The starting design is a helical minibinder of 89 residues, modelled against a bacterial thioesterase. All effects on binding described here are predicted from computed structures, and none is measured.

Target: MTANDLRAVERYLHEHIPLTAHMQVGVDRVDDDGVRLLAPLSPNINHRQTAFGGSAASLATLACWTLIHFRLQRLSFASGIVVRRSTMEYDTPIDSDFAAFCPSPDTDTWSRFTDALTQHDKGRITLTAEVLCHDISTARFQGEFVALRHSG

Starting design: SMNVSLKEALERLQEAAERYLEDRSEENRKQAIFWLEALLAQAKDPRLKEYVANKAEAVKFELPPEYYVEGLELIAERAKKNIAEEEAQ

Co-folded model of the target and the binder:
Amino acid sequence: MTANDLRAVERYLHEHIPLTAHMQVGVDRVDDDGVRLLAPLSPNINHRQTAFGGSAASLATLACWTLIHFRLQRLSFASGIVVRRSTMEYDTPIDSDFAAFCPSPDTDTWSRFTDALTQHDKGRITLTAEVLCHDISTARFQGEFVALRHSG
Amino acid sequence: SMNVSLKEALERLQEAAERYLEDRSEENRKQAIFWLEALLAQAKDPRLKEYVANKAEAVKFELPPEYYVEGLELIAERAKKNIAEEEAQ
């Protein structure tokens, strides 16, 4: 993707999920390898001058959501995507600007998900993400997402 | 706006989309959006509505062609089926 393409995705996120604008979420990459989102520390700071754990979880959730949403957008599914279940493991404090990276699922996992959407208007997929500070992993996310197609 | 048939809206959309794929100017983008919205207004089939609304969003936000090119084919396929059903009655 070009820089203009990444800004288009960023505008999409900010418009449809206003919290992402308040967090100042940036889009670093959206490609076949995964989704990497950025957030500055300042609007996401806690009382201890590190990243608020809820912001870190939100950014990780959003990275996974973005991967699903834009892959489904390419397939012309207008699906609602919700997190059914998620966990976060916080390994070290986040003391500067941070990122979340959601790696792409393997082909079989993705195909089972889209087949379910095609056949039943509903699909589930479990994705992971890492929260990174200075390219070092600081937290790990796992989420089960459900996508639903509307009948009309 | 003017009342256009589903068939007319599809034909105009295909022309506008081709121009936008060749030249991503603001004028061509506005024309593609206009005909996507015209098609959406005429669509009664929920699945066609889904496809059309989905691609109108992609064009409105200036997403690159890979986010809507295959969707335009799905729109045409579904709309042609709907047109044929209407003409058979």

The binder's third helix runs across the target from Arg149, past the Ser76 to Ala78 loop, to Tyr12 and His16. The binder's following loop and fourth helix rest against the target helices bearing Ala8, Phe70 and Arg74. Each mutant is compared with the parent, meaning the best design so far, and the residues replaced are always the binder's.

What happens with leucine in place of Glu50, on the third helix? Predicted binding is greatly reduced. Glu50 forms a salt bridge with the target's Arg149 and a hydrogen bond to the backbone of its Ala78. Leucine can do neither, which probably explains why the mutant has no reliable placement.

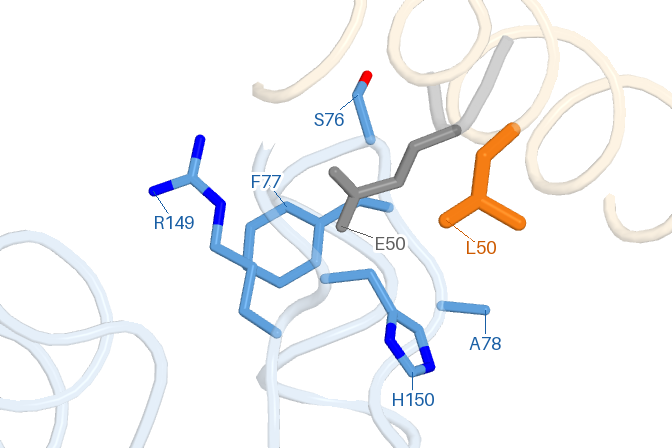
Leucine in place of Glu50 near the target's Ala78 and Arg149, with the old side chain gray, the new one orange and target residues blue. Each close-up shows one of several predicted models, with close polar atoms joined by dashes; some don't hold up in repeat predictions, and the text doesn't count them.

How about histidine in place of Arg47, a turn earlier? This mutant is far inferior by the score, and its position on the target is uncertain. Arg47 lies against the target's Arg149, despite their like charges, and pairs with its Asp121. Histidine, shorter and mostly neutral, may lack the reach and charge for this spot.

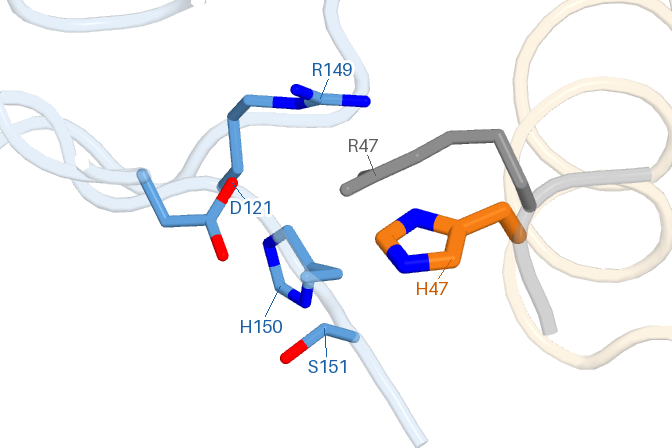
Histidine in place of Arg47, with the target's Asp121 and Arg149.

What does alanine in place of Lys55, midway along this helix, do? Predicted binding is greatly improved, and the mutant becomes the parent. Lysine hydrogen-bonds to the target's Ser76 and Gln73 backbone, whereas alanine makes no lasting contact. The binder's Asn54 takes up a bond to that backbone, giving up bonds to the target's Gln73 side chain and Phe77 backbone. Removing a long side chain may let the helix settle better, though the contacts alone do not explain the gain.

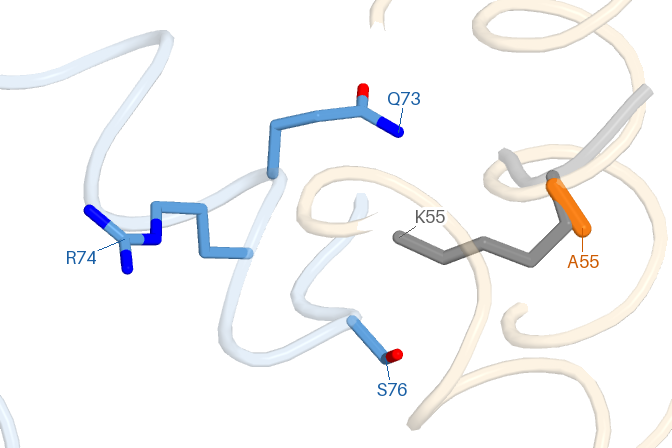
Alanine in place of Lys55, with the target's Gln73, Arg74 and Ser76.

And glutamate in place of Leu74, on the fourth helix? The predicted effect is negative. Both side chains only graze the target's Ser76, and the binder even adds contacts elsewhere, including a salt bridge from Glu62 to the target's Arg11. The interface offers no clear reason for the decline.

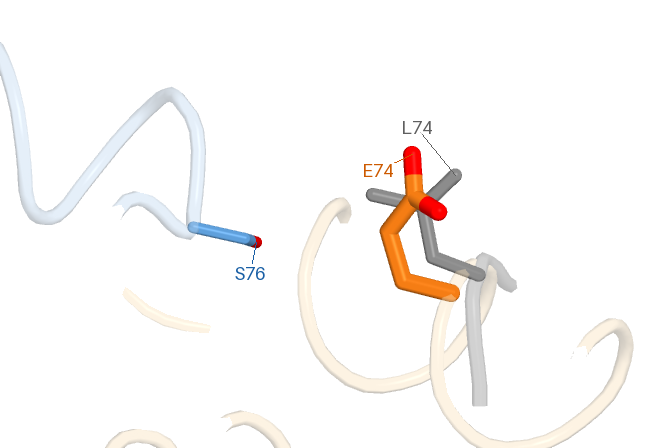
Glutamate in place of Leu74, with the target's Ser76.

How does glutamine in place of Glu66, early in the fourth helix, fare? It is superior by the score and is carried forward. Glutamate scarcely reaches the target's Arg74, while glutamine packs against it. The binder's Glu62 pairs with the target's Arg11, and its Arg47 loses the bridge to Asp121. A neutral amide may sit more comfortably near the target's acidic Asp5.

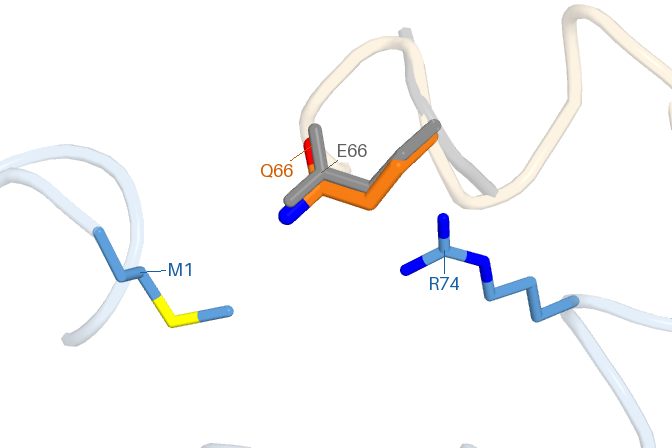
Glutamine in place of Glu66, with the target's Met1 and Arg74.

What follows from serine in place of Arg47 together with lysine in place of Glu50? Predicted binding is sharply reduced. Serine loses touch with the target. Lysine still lies on the target's Ala78 but forfeits the backbone hydrogen bond and the salt bridge to Arg149. A positive charge beside that arginine is a plausible cause, though either replacement could contribute.

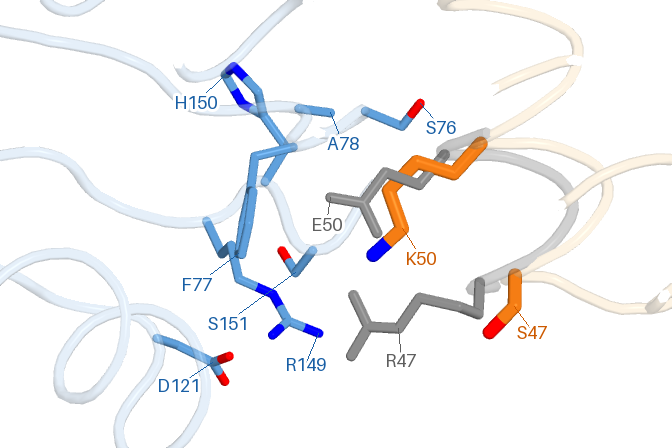
Serine in place of Arg47 and lysine in place of Glu50, with the target's Ala78, Asp121 and Arg149.

What of glutamate in place of Asn54, with glycine in place of Pro64 in the loop? The predicted effect is strongly negative, and no dependable pose emerges. In the parent, Asn54 lies against the target's Ser76 and bonds to Gln73, while Pro64 rests on the target's Asp5. Glutamate adds length and charge, and glycine may loosen the loop, but their effects cannot be separated.

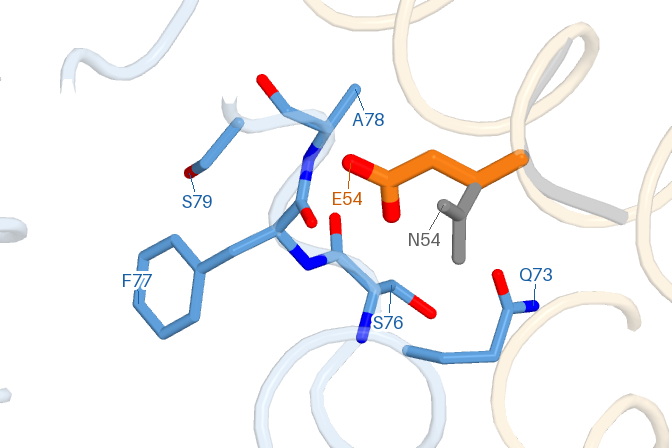
Glutamate in place of Asn54, overlaid on the parent's pose, with the target's Gln73, Ser76 and Phe77.

Suppose we put glutamate in place of Arg24, in an earlier loop, and asparagine in place of Arg47? By the score, the mutant is far inferior. Arg24's salt bridge with the target's Asp5 disappears, as expected when two acids face each other. Asparagine merely brushes the target's His150, so moving a positive charge away from Arg149 does not rescue this pair.

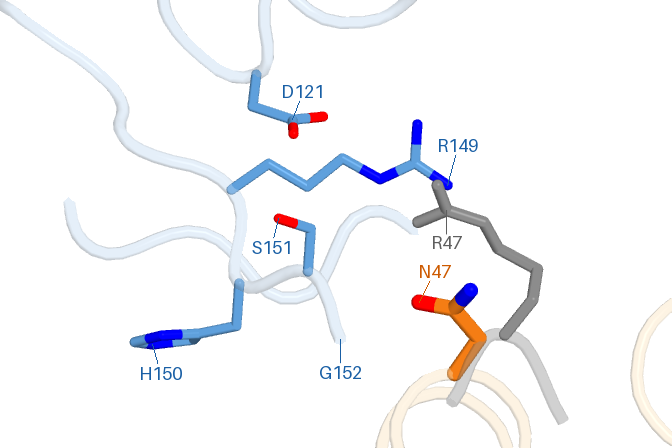
Asparagine in place of Arg47, with the target's Asp121, Arg149 and His150.

Does tyrosine in place of Phe34, on the second helix, matter? Predicted binding is essentially unchanged, and the parent stays. Neither ring holds a contact with the target, so the added hydroxyl presumably has nothing there to engage.

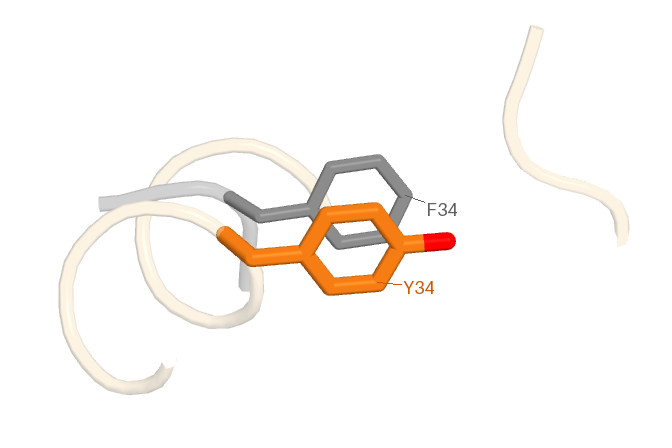
Tyrosine in place of Phe34, with no target residue near enough to draw.

What comes of glutamine in place of Glu57, on the third helix? Predicted binding is much reduced. Glutamate lies against the target's Tyr12 and hydrogen-bonds to its His16, while glutamine only skims His16. The binder's Tyr67 also slips off the target's Met1. Since the two side chains are nearly the same size, the carboxylate itself seems to matter.

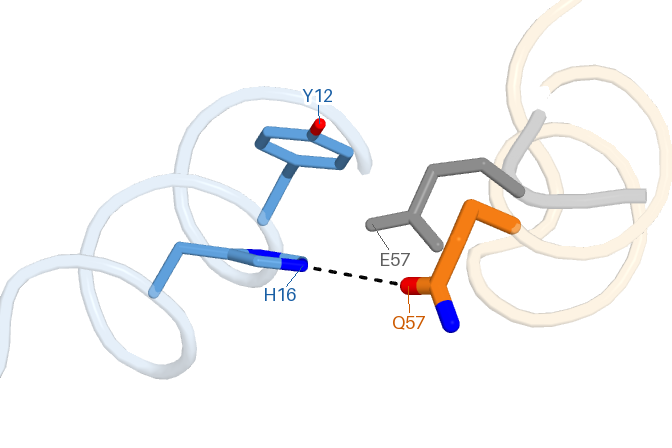
Glutamine in place of Glu57, with the target's Tyr12 and His16.

How do arginine in place of Glu50 and alanine in place of Glu57 behave together? The predicted effect is heavily negative, with no trustworthy docking arrangement. Arginine would bring a like charge to the target's Arg149, and alanine cannot hydrogen-bond to its His16. Both positions have already suffered from single replacements, so both may contribute.

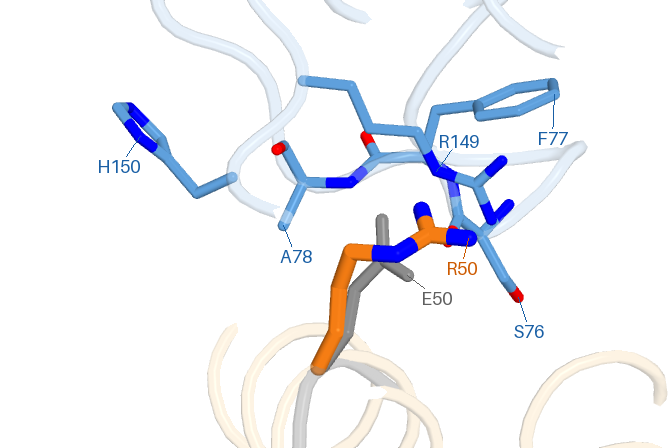
Arginine in place of Glu50, overlaid on the parent's pose, with the target's Ala78 and Arg149.

What about phenylalanine in place of Asn54? The mutant is far inferior by the score and cannot be placed with confidence. Asparagine fits beside the target's Gln73 and Ser76, where a bulky ring unable to hydrogen-bond may be hard to accommodate. The earlier glutamate mutant is also consistent with a preference for a small, neutral, polar residue.

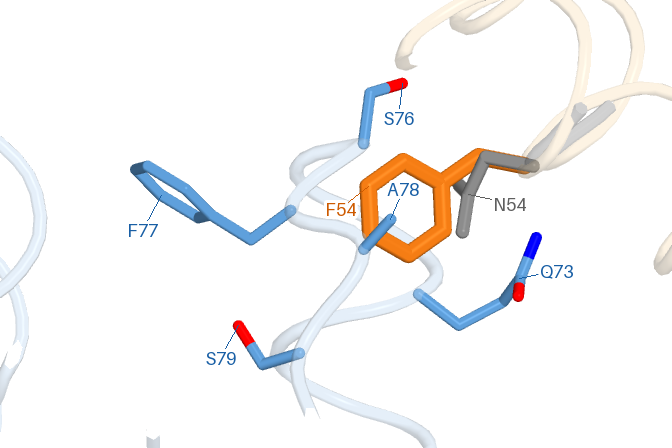
Phenylalanine in place of Asn54, overlaid on the parent's pose, with the target's Gln73, Ser76 and Phe77.

In the loop, what do leucine in place of Glu62 and isoleucine in place of Leu63 bring? Predicted binding is greatly reduced. The salt bridge from position 62 to the target's Arg11 goes. Isoleucine keeps the target's Tyr12 and Phe70 but loses Ala8 and Val9, and the binder's Tyr67 comes away from the target's Gln73 and Arg74. Branching nearer the backbone may fit this hydrophobic patch poorly, although neither replacement is tested alone.

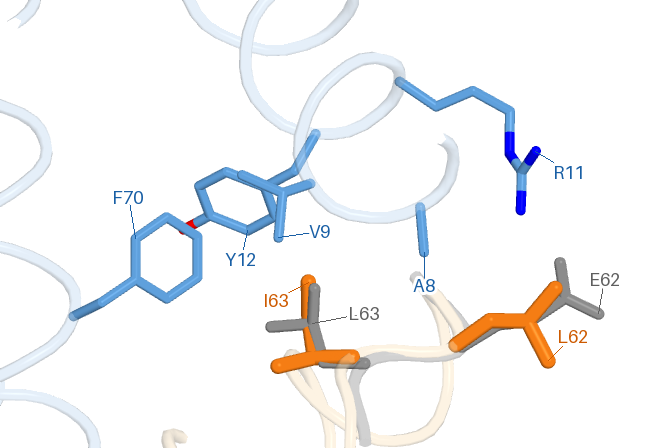
Leucine in place of Glu62 and isoleucine in place of Leu63, with the target's Ala8, Val9, Arg11, Tyr12 and Phe70.

And phenylalanine in place of Leu63? The predicted effect is negative. The ring keeps leucine's partners and reaches the target's Gln73 too. However, the binder's Asn54 loses its hydrogen bond to Gln73, and its Glu57 switches its bond from the target's His16 to Tyr12. The extra bulk seems to shift neighboring polar contacts.

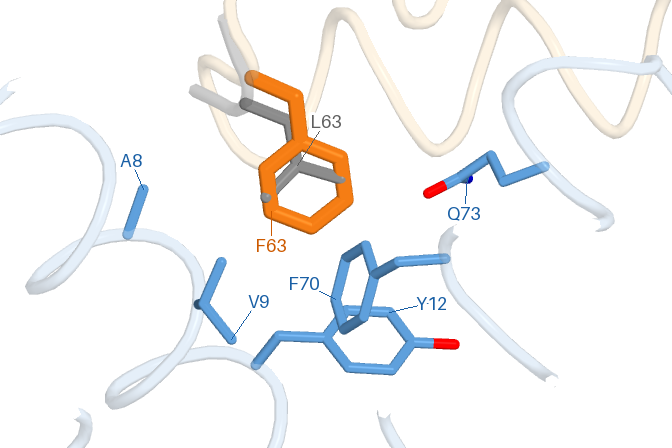
Phenylalanine in place of Leu63, with the target's Val9, Tyr12, Phe70 and Gln73.

What results from serine in place of Phe61, ending the third helix, and phenylalanine in place of Tyr67, on the fourth? Predicted binding is improved, and both replacements are kept. Serine retains the target's Tyr12 but releases Glu15 and His16. Phe67 keeps the target's Met1, Phe70 and a backbone hydrogen bond with Gln73, and trades packing on Gln73 and Arg74 for Val9. The binder's Glu70 now pairs with the target's Arg74, while the bridges from binder residues 24 and 62 lapse. A ring without a hydroxyl may suit these nonpolar surroundings, but the credit cannot be assigned to either replacement.

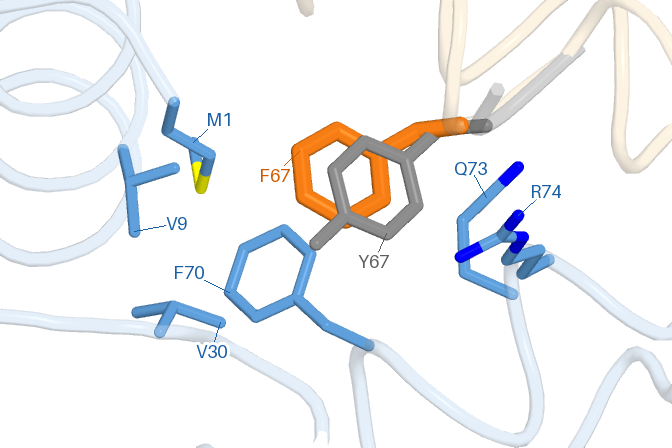
Phenylalanine in place of Tyr67, with the target's Met1, Val9, Phe70, Gln73 and Arg74.

This mutant is the best overall. It carries Ala55, Ser61, Gln66 and Phe67, has a confidently modelled interface, and is far superior to the starting design by the score.

Final design: SMNVSLKEALERLQEAAERYLEDRSEENRKQAIFWLEALLAQAKDPRLKEYVANAAEAVKSELPPQFYVEGLELIAERAKKNIAEEEAQ

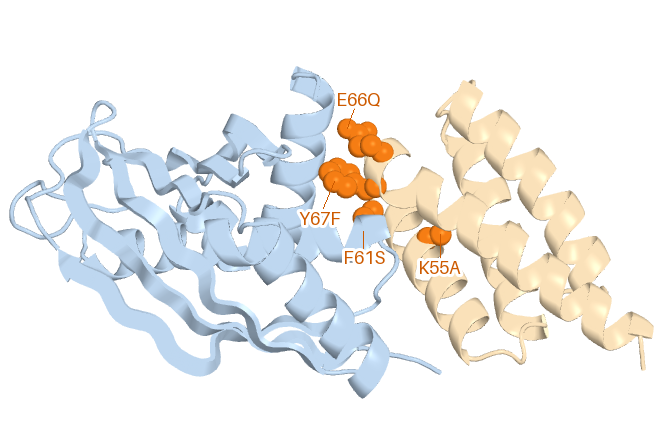
The final complex, with the target pale blue, the binder pale orange and side chains that differ from the start as orange spheres.

So what does this target want? Along the binder's third helix, the predictions favor glutamate at 50 for the target's Arg149 and Ala78 backbone, glutamate at 57 for its His16, and asparagine at 54 beside its Gln73 and Ser76. They also favor keeping arginine at 47 and having small alanine at 55. On the target's hydrophobic patch of Val9, Tyr12 and Phe70, they favor leucine at binder position 63 and phenylalanine at 67, the latter tested only with serine at 61. Neutral glutamine is preferred at 66, where it ends up hydrogen-bonded to the target's Asp5.

The predictions argue against removing either carboxylate at 50 or 57, adding bulk at 54 or 63, and putting glutamate at binder position 74. More contacts do not necessarily mean better predicted binding, since a side chain can touch more of the target while disturbing the bonds its neighbors make.